# Side-chain replacements in a nanobody designed against ribosomal protein uL24

Target, large ribosomal subunit protein uL24 from Bacteria candidate phyla: MIKKGDKVKMLSGKDRGKTGKVSSVLSKADRTRVIVEGLNKVKKHQRPRKQGQKGQIIEVERAVDVSCVQLICPHCGKSTRIGHKIEGKVKARICKKCRAEIV

Starting nanobody, numbered sequentially along the chain: QVQLQESGGGLVQPGGSLRLSCAASGTGAFSYGVGWYRQAPGKERELVASIAYSGSTHYAESVEGRFTISRDNVKNTLYLQMNSLKPEDTAMYYCRDFLYDSWGQGTQVTVSS

Predicted complex (target, then binder):
Amino acid sequence: MIKKGDKVKMLSGKDRGKTGKVSSVLSKADRTRVIVEGLNKVKKHQRPRKQGQKGQIIEVERAVDVSCVQLICPHCGKSTRIGHKIEGKVKARICKKCRAEIV
Amino acid sequence: QVQLQESGGGLVQPGGSLRLSCAASGTGAFSYGVGWYRQAPGKERELVASIAYSGSTHYAESVEGRFTISRDNVKNTLYLQMNSLKPEDTAMYYCRDFLYDSWGQGTQVTVSS
Repeated sequence: MIKKGDKVKMLSGKDRGKTGKVSSVLSKADRTRVIVEGLNKVKKHQRPRKQGQKGQIIEVERAVDVSCVQLICPHCGKSTRIGHKIEGKVKARICKKCRAEIV
Repeated sequence: QVQLQESGGGLVQPGGSLRLSCAASGTGAFSYGVGWYRQAPGKERELVASIAYSGSTHYAESVEGRFTISRDNVKNTLYLQMNSLKPEDTAMYYCRDFLYDSWGQGTQVTVSS
């Protein structure tokens, strides 16, 4: 499972092939989406908060489905699928390329 | 952006030791994962040792027990202590920051009698 702080590679969309750090993980029922710093940005009109302030166009990062990203292992630096192993109560993440445990 | 500079290489006899350093500049250096690679002439660059943000380390089988990776977060410096050096350890050694995909310029290690 992708976690906040992981580095990921975009597998699809306008940023395919680019990498970034996961800033948020959004979990609902059977779907997980992630926000990746600096990627998947859309333009949004920011309305003034007080009368007399001018509005502006800002870019905001939009979440992508977790299936659209792949982890960059902090131990080998390669994009990888994630394996799992159970250690007591905790399911540990394992890099399928270098077999290191990913905390 | 992160810039990396290796140092500490040199010529050493078999059985000797060297300590490599990799100094980082830039915000966020070594915050995700970082490793040492080596490349002998005519061969592909290979990962030798890495240390993740958790402090967990990983070593290539060919160097396990002989090399130790460590980092100093105050100095933003990565180290590779190489003991019991063998001629097959002869290579250009590079450090790499896995968050920014930054590489250093390399430092040569030559092990020969």

All structures and binding effects described here were computed, and none was measured.

Design 1. The replacement Y32W was made in CDR1, where Tyr32 packed against target Asp6, Lys7, Ile72 and Pro74 and hydrogen-bonded to the backbone of Lys7 and Ile72. The predictions suggested that Y32W left affinity for the target much lower. No reliable binding arrangement emerged. Tryptophan is larger and lacks the tyrosine hydroxyl, so it probably could not reproduce the fit or the hydrogen bonding.

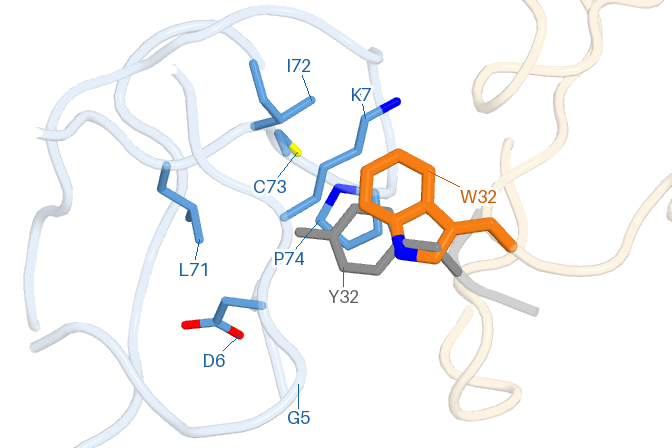
Y32W near target Lys7, Ile72 and Pro74, with the old side chain gray, the new one orange and target residues blue. The close-ups each come from a single predicted structure, whose polar contacts are dashed; the discussion ignores those that don't recur across predictions.

Design 2. V34P changed a CDR1 valine of the starting design that only grazed target Pro74. Introducing it decreased predicted affinity, and the complex could not be modelled with confidence. Proline restricts the backbone and has no amide hydrogen, so it may have distorted the strand supporting the loop.

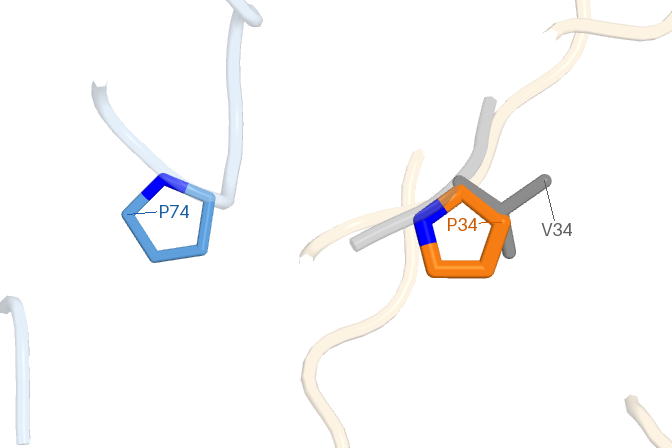
V34P beside target Pro74, overlaid on the earlier pose.

Design 3. Y53I in CDR2 was combined with Y100V and D101Y in CDR3. Binder Tyr53 had packed on target Pro74 and hydrogen-bonded to the Val103 backbone, while Tyr100 brushed target Lys7 and Asp101 formed a salt bridge with it. With this variant, binding was expected to fall sharply relative to the running best, still the starting design. Its placement on the target was uncertain. Losing an aromatic ring or the charge pairing could have contributed, but the effects were not separable.

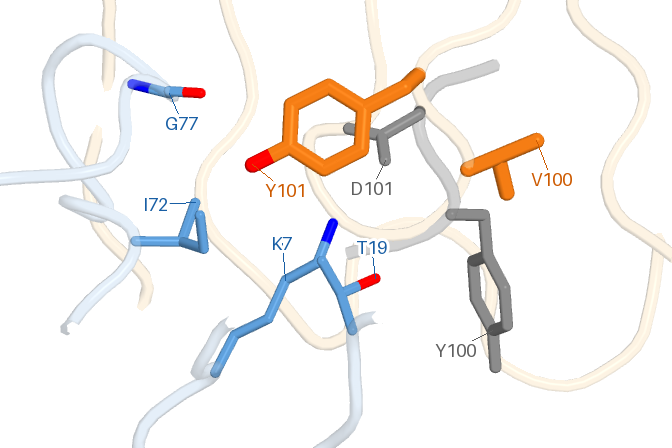
D101Y and Y100V near target Lys7, Thr19, Ile72 and Gly77, overlaid on the earlier pose.

Design 4. F98I and L99W changed adjacent CDR3 residues whose backbones both hydrogen-bonded to target Lys7. Phe98 had packed along target Pro74, His75, Cys76 and Gly77, and Leu99 against Lys7 and Lys21. The pair appeared to leave modelled affinity higher, and this design became the running best.

Both backbone bonds survived. Ile98 touched only Pro74 and Gly77, and Trp99 lay against the same lysines as before. Binder Ser56 gained contact with target Val103, whereas the Asp101 salt bridge and the bond from binder Ser50 to the target His75 backbone were lost. The broad indole may have covered the lysines' hydrocarbon stems better, or isoleucine may have fitted more easily.

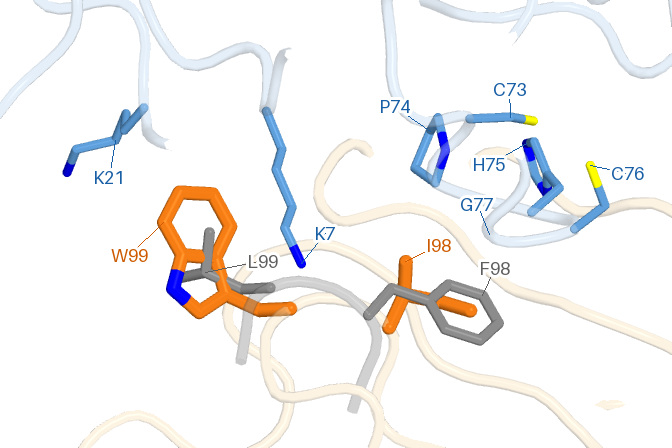
F98I and L99W with target Lys7, Lys21 and Cys73 through Gly77.

Design 5. S31T in CDR1 accompanied A52I and H58L in CDR2. Ser31 had no persistent target contact, Ala52 packed on target Pro74 and His75, and His58 on target His75 and Ala100. Introducing these replacements increased computed affinity, and all were carried forward.

Thr31 still made no lasting contact, Ile52 kept alanine's partners, and Leu58 additionally reached target Cys98. Binder Ser56 no longer packed on target Val103. Fuller nonpolar packing by Ile52 against the proline and histidine rings was a plausible explanation, although it was not tested alone.

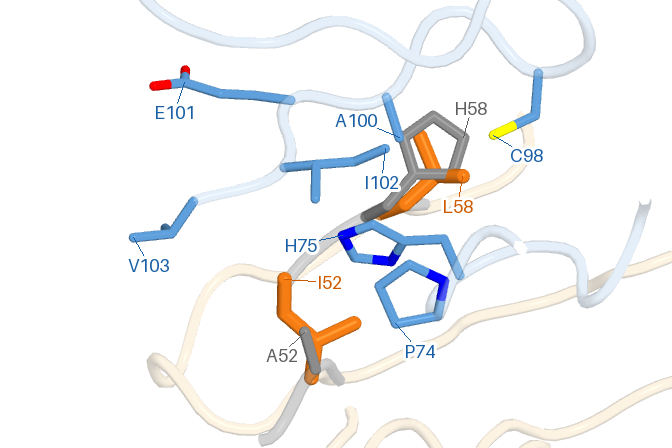
H58L and A52I near target Pro74, His75, Cys98 and Ala100.

Design 6. L58Y and I98F placed aromatic rings where Leu58 had touched target His75, Cys98 and Ala100, and Ile98 had touched Pro74 and Gly77. Binding was expected to drop far below that of the running best, design 5.

Tyr58 retained leucine's partners, and Phe98 again spread across target His75 and Cys76. Binder Ser50 regained its bond to the His75 backbone, while binder Arg96 lost one to the Cys76 backbone. The contacts did not clearly explain so large a decline, though the rings may have crowded this target loop.

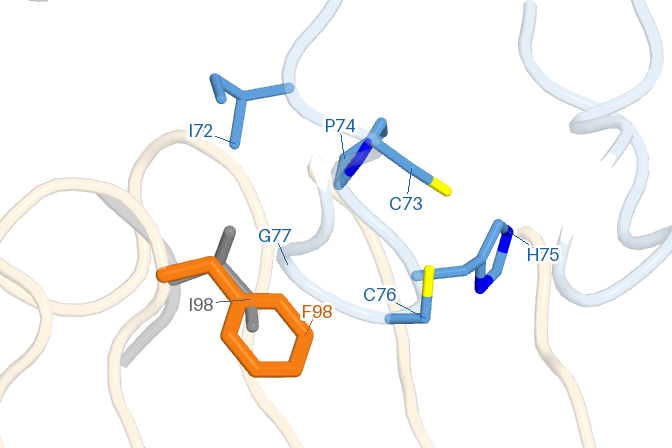
I98F beside target Ile72 through Gly77.

Design 7. G33N altered a CDR1 glycine that lightly touched target Pro74, and R96S altered the CDR3 arginine bonded to the target Cys76 backbone. The calculations indicated that the pair left affinity far lower, with no dependable model of the complex. Serine was probably too short to take over arginine's bond, and asparagine may have lacked room beside the proline.

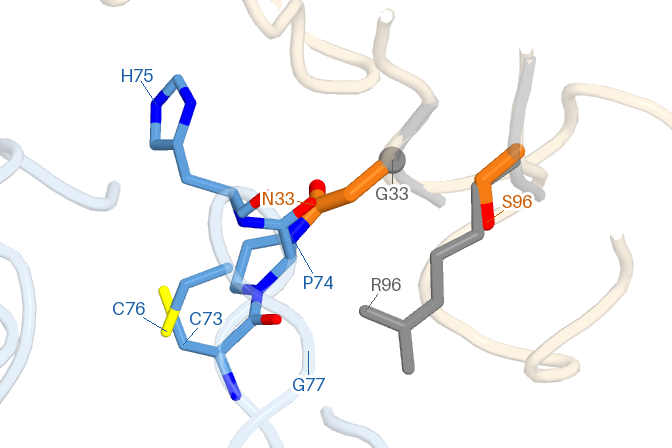
G33N and R96S near target Cys73 through Gly77, overlaid on the earlier pose.

Design 8. I52Y and S56N both lay in CDR2, where Ile52 packed on target Pro74 and His75 and Ser56 skimmed His75 and Glu101. Introducing them greatly decreased predicted affinity. The binder's position was left unresolved. Tyrosine may have been too long for the space that isoleucine filled, although Asn56 could also have been responsible.

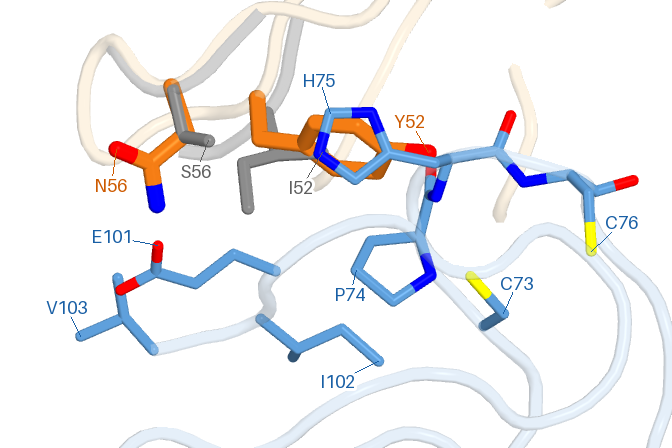
I52Y and S56N near target Pro74, His75 and Glu101 through Val103, overlaid on the earlier pose.

Design 9. L58H restored the original histidine in place of the leucine that packed on target His75, Cys98 and Ala100. With this single replacement, binding was expected to increase relative to design 5, and the variant became the running best.

His58 touched His75 and Ala100 but not Cys98, and binder Ile52 now also reached target Ile102. A compact, polar ring may have suited this site better than leucine, letting CDR2 settle more favorably. The result also implied that the gain in design 5 had come from A52I, S31T or both.

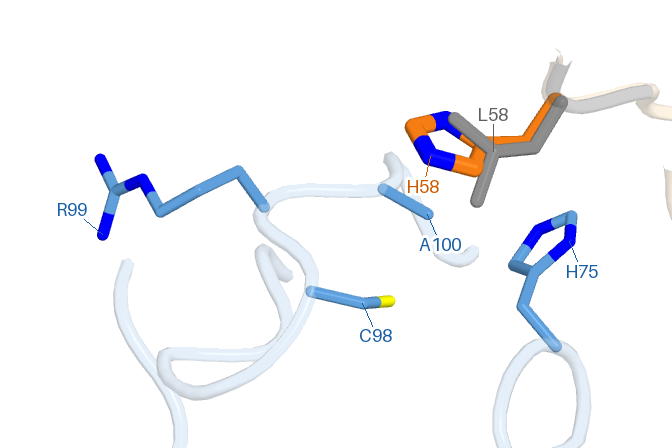
L58H with target His75, Cys98, Arg99 and Ala100.

Design 10. I52A and I98F returned two more positions to their starting residues. Ile52 had packed on target Pro74, His75 and Ile102, and Ile98 on Pro74 and Gly77. The reversions appeared to leave computed affinity much lower than in design 9.

Ala52 did not reach Ile102. Phe98 recovered its contacts with target His75 and Cys76, and binder Ser50 its bond to the His75 backbone. As in design 6, phenylalanine's wider footprint accompanied a poorer prediction. This suggested that isoleucine fitted position 98 better, although the smaller side chain at 52 could also have accounted for the loss.

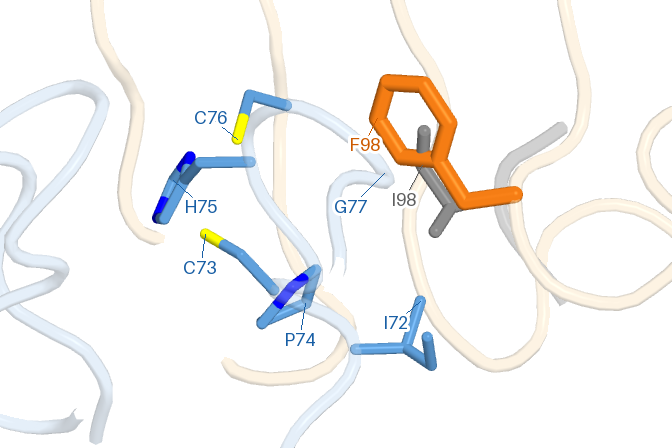
I98F against target Ile72 through Gly77.

Design 11. S50Q in CDR2 was combined with I98N and W99E in CDR3. Ser50 had packed on and hydrogen-bonded to target His75, Ile98 had rested on Pro74 and Gly77, and Trp99 on Lys7 and Lys21. Introducing these replacements lowered modelled affinity substantially, and no convincing complex was obtained. Glutamate might have paired with the lysines, but any such attraction seemingly failed to offset the lost nonpolar surface or the longer side chain at 50.

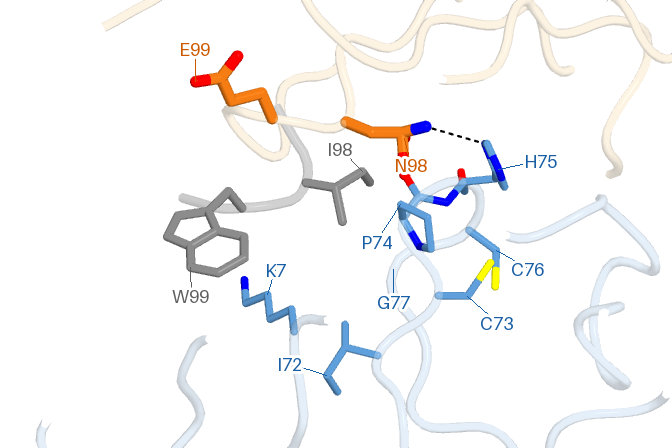
I98N and W99E with target Lys7 and Ile72 through Gly77.

Design 12. Y32F, I52M and R96N changed one residue in each CDR. Tyr32 had hydrogen-bonded to the backbone of target Lys7 and Ile72, Ile52 had packed on Pro74, His75 and Ile102, and Arg96 had bonded to the Cys76 backbone. Binding was expected to decrease steeply from the running best, and the binding geometry was uncertain. Phenylalanine, like tryptophan in design 1, lacked the hydroxyl, which was consistent with a role for that group. Flexible methionine and short asparagine were also possible causes.

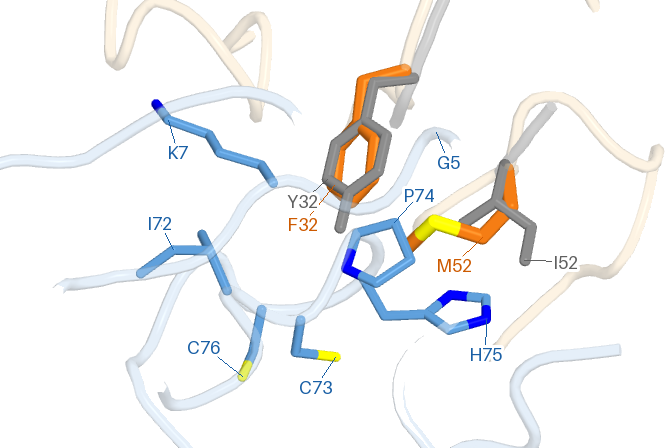
Y32F and I52M near target Lys7, Ile72, Pro74 and His75, overlaid on the earlier pose.

Design 13. S50N, I52T and R96N changed the binder residues that respectively bonded to target His75, packed on Pro74, His75 and Ile102, and bonded to the Cys76 backbone. Together they seemed to leave predicted affinity far lower. The model gave no trustworthy placement. Threonine kept isoleucine's branching but offered less nonpolar surface, and the asparagines probably had the wrong reach for the original hydrogen bonds.

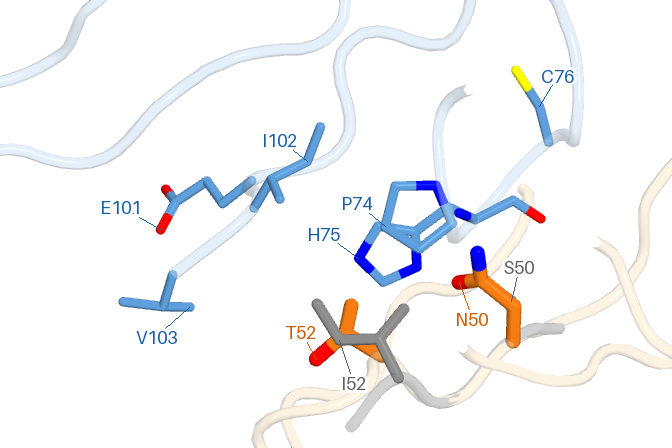
I52T and S50N near target Pro74, His75 and Ile102, overlaid on the earlier pose.

Design 14. G33F and V34P replaced CDR1 residues in marginal contact with target Pro74, and R96E reversed the charge of the residue bonded to the target Cys76 backbone. Introducing them markedly decreased computed affinity and left no well-defined complex. V34P had already been unfavorable alone. In addition, phenylalanine may have been too bulky for a glycine site, and glutamate cannot normally donate a hydrogen bond to a backbone carbonyl.

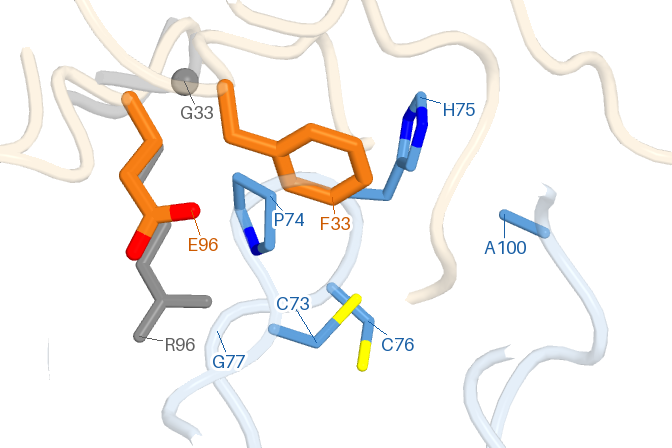
G33F and R96E near target Cys73 through Gly77, overlaid on the earlier pose.

Design 15. V34Y, I52Q and H58E were made together. Val34 had grazed target Pro74, Ile52 had packed on Pro74, His75 and Ile102, and His58 on His75 and Ala100. Binding was expected to fall well below the running best, and no credible arrangement was found. Glutamine and glutamate probably suited these packing sites poorly, while tyrosine at the likely inward-facing position 34 may have disturbed the fold.

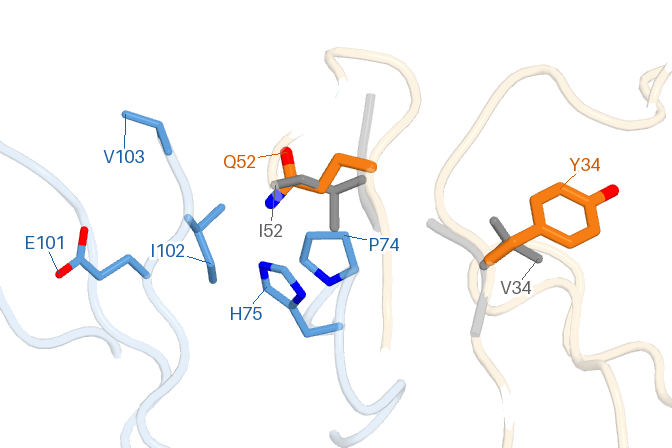
I52Q and V34Y near target Pro74, His75 and Ile102, overlaid on the earlier pose.

Design 16. S54Y and T57Y enlarged CDR2 residues that only brushed target Val103 and His75, respectively. The pair appeared to leave modelled affinity much lower.

Tyr54 made no sustained contact, and Tyr57 remained marginal to His75. Binder Tyr37 gained a bond to the target His75 backbone and Ile52 reached target Val103, but binder Tyr53 lost its packing on Pro74. The new rings thus added little and may have shifted CDR2 out of position.

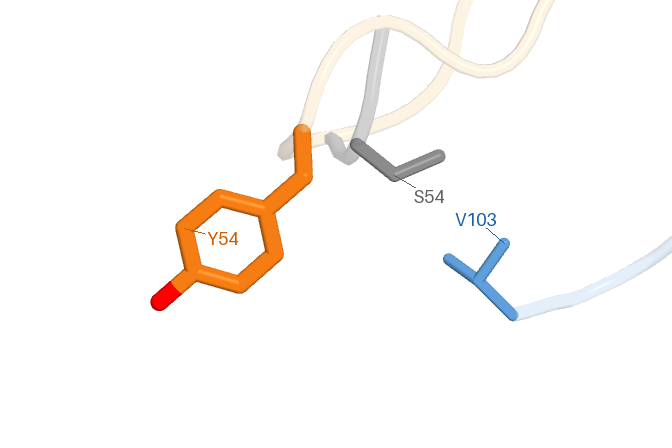
S54Y beside target Val103.

Design 9 was the best overall. It carried S31T, A52I, F98I and L99W, had a confidently modelled interface, and was predicted to bind far better than the starting design.

Its sequence was: QVQLQESGGGLVQPGGSLRLSCAASGTGAFTYGVGWYRQAPGKERELVASIIYSGSTHYAESVEGRFTISRDNVKNTLYLQMNSLKPEDTAMYYCRDIWYDSWGQGTQVTVSS

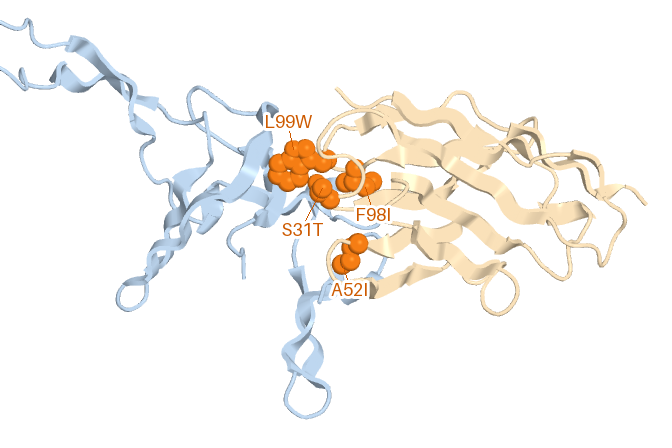
The final complex, with the target pale blue, the binder pale orange and side chains that differ from the start as orange spheres.

The predictions favored a binder that enclosed the target loop from Pro74 to Gly77 and also engaged Lys7. In CDR1, they favored tyrosine at 32, packing on target Asp6, Lys7 and Pro74 and bonding to the target backbone. In CDR2, they favored isoleucine at 52 against target Pro74, His75 and Ile102, flanked by a small hydrogen-bonding Ser50 and by His58, both on His75. Binder Tyr53 packed on target Pro74 and bonded to Arg93.

In CDR3, the preferred combination was long, hydrogen-donating Arg96 at the target Cys76 backbone, branched Ile98 on Pro74 and Gly77, and broad Trp99 across Lys7 and Lys21. Framework Tyr37 and Leu47 also met target Cys76 but were never varied.

The predictions disfavored tryptophan at 32, proline at 34 and leucine at 58. With less certainty, because the replacements came in groups, they disfavored enlarging Gly33 or Ser50, replacing Arg96, polar residues at 52, 98 or 99, and aromatic rings at 52, 54, 57 or 98. Well-fitted side chains appeared to matter more than a wider spread of contacts.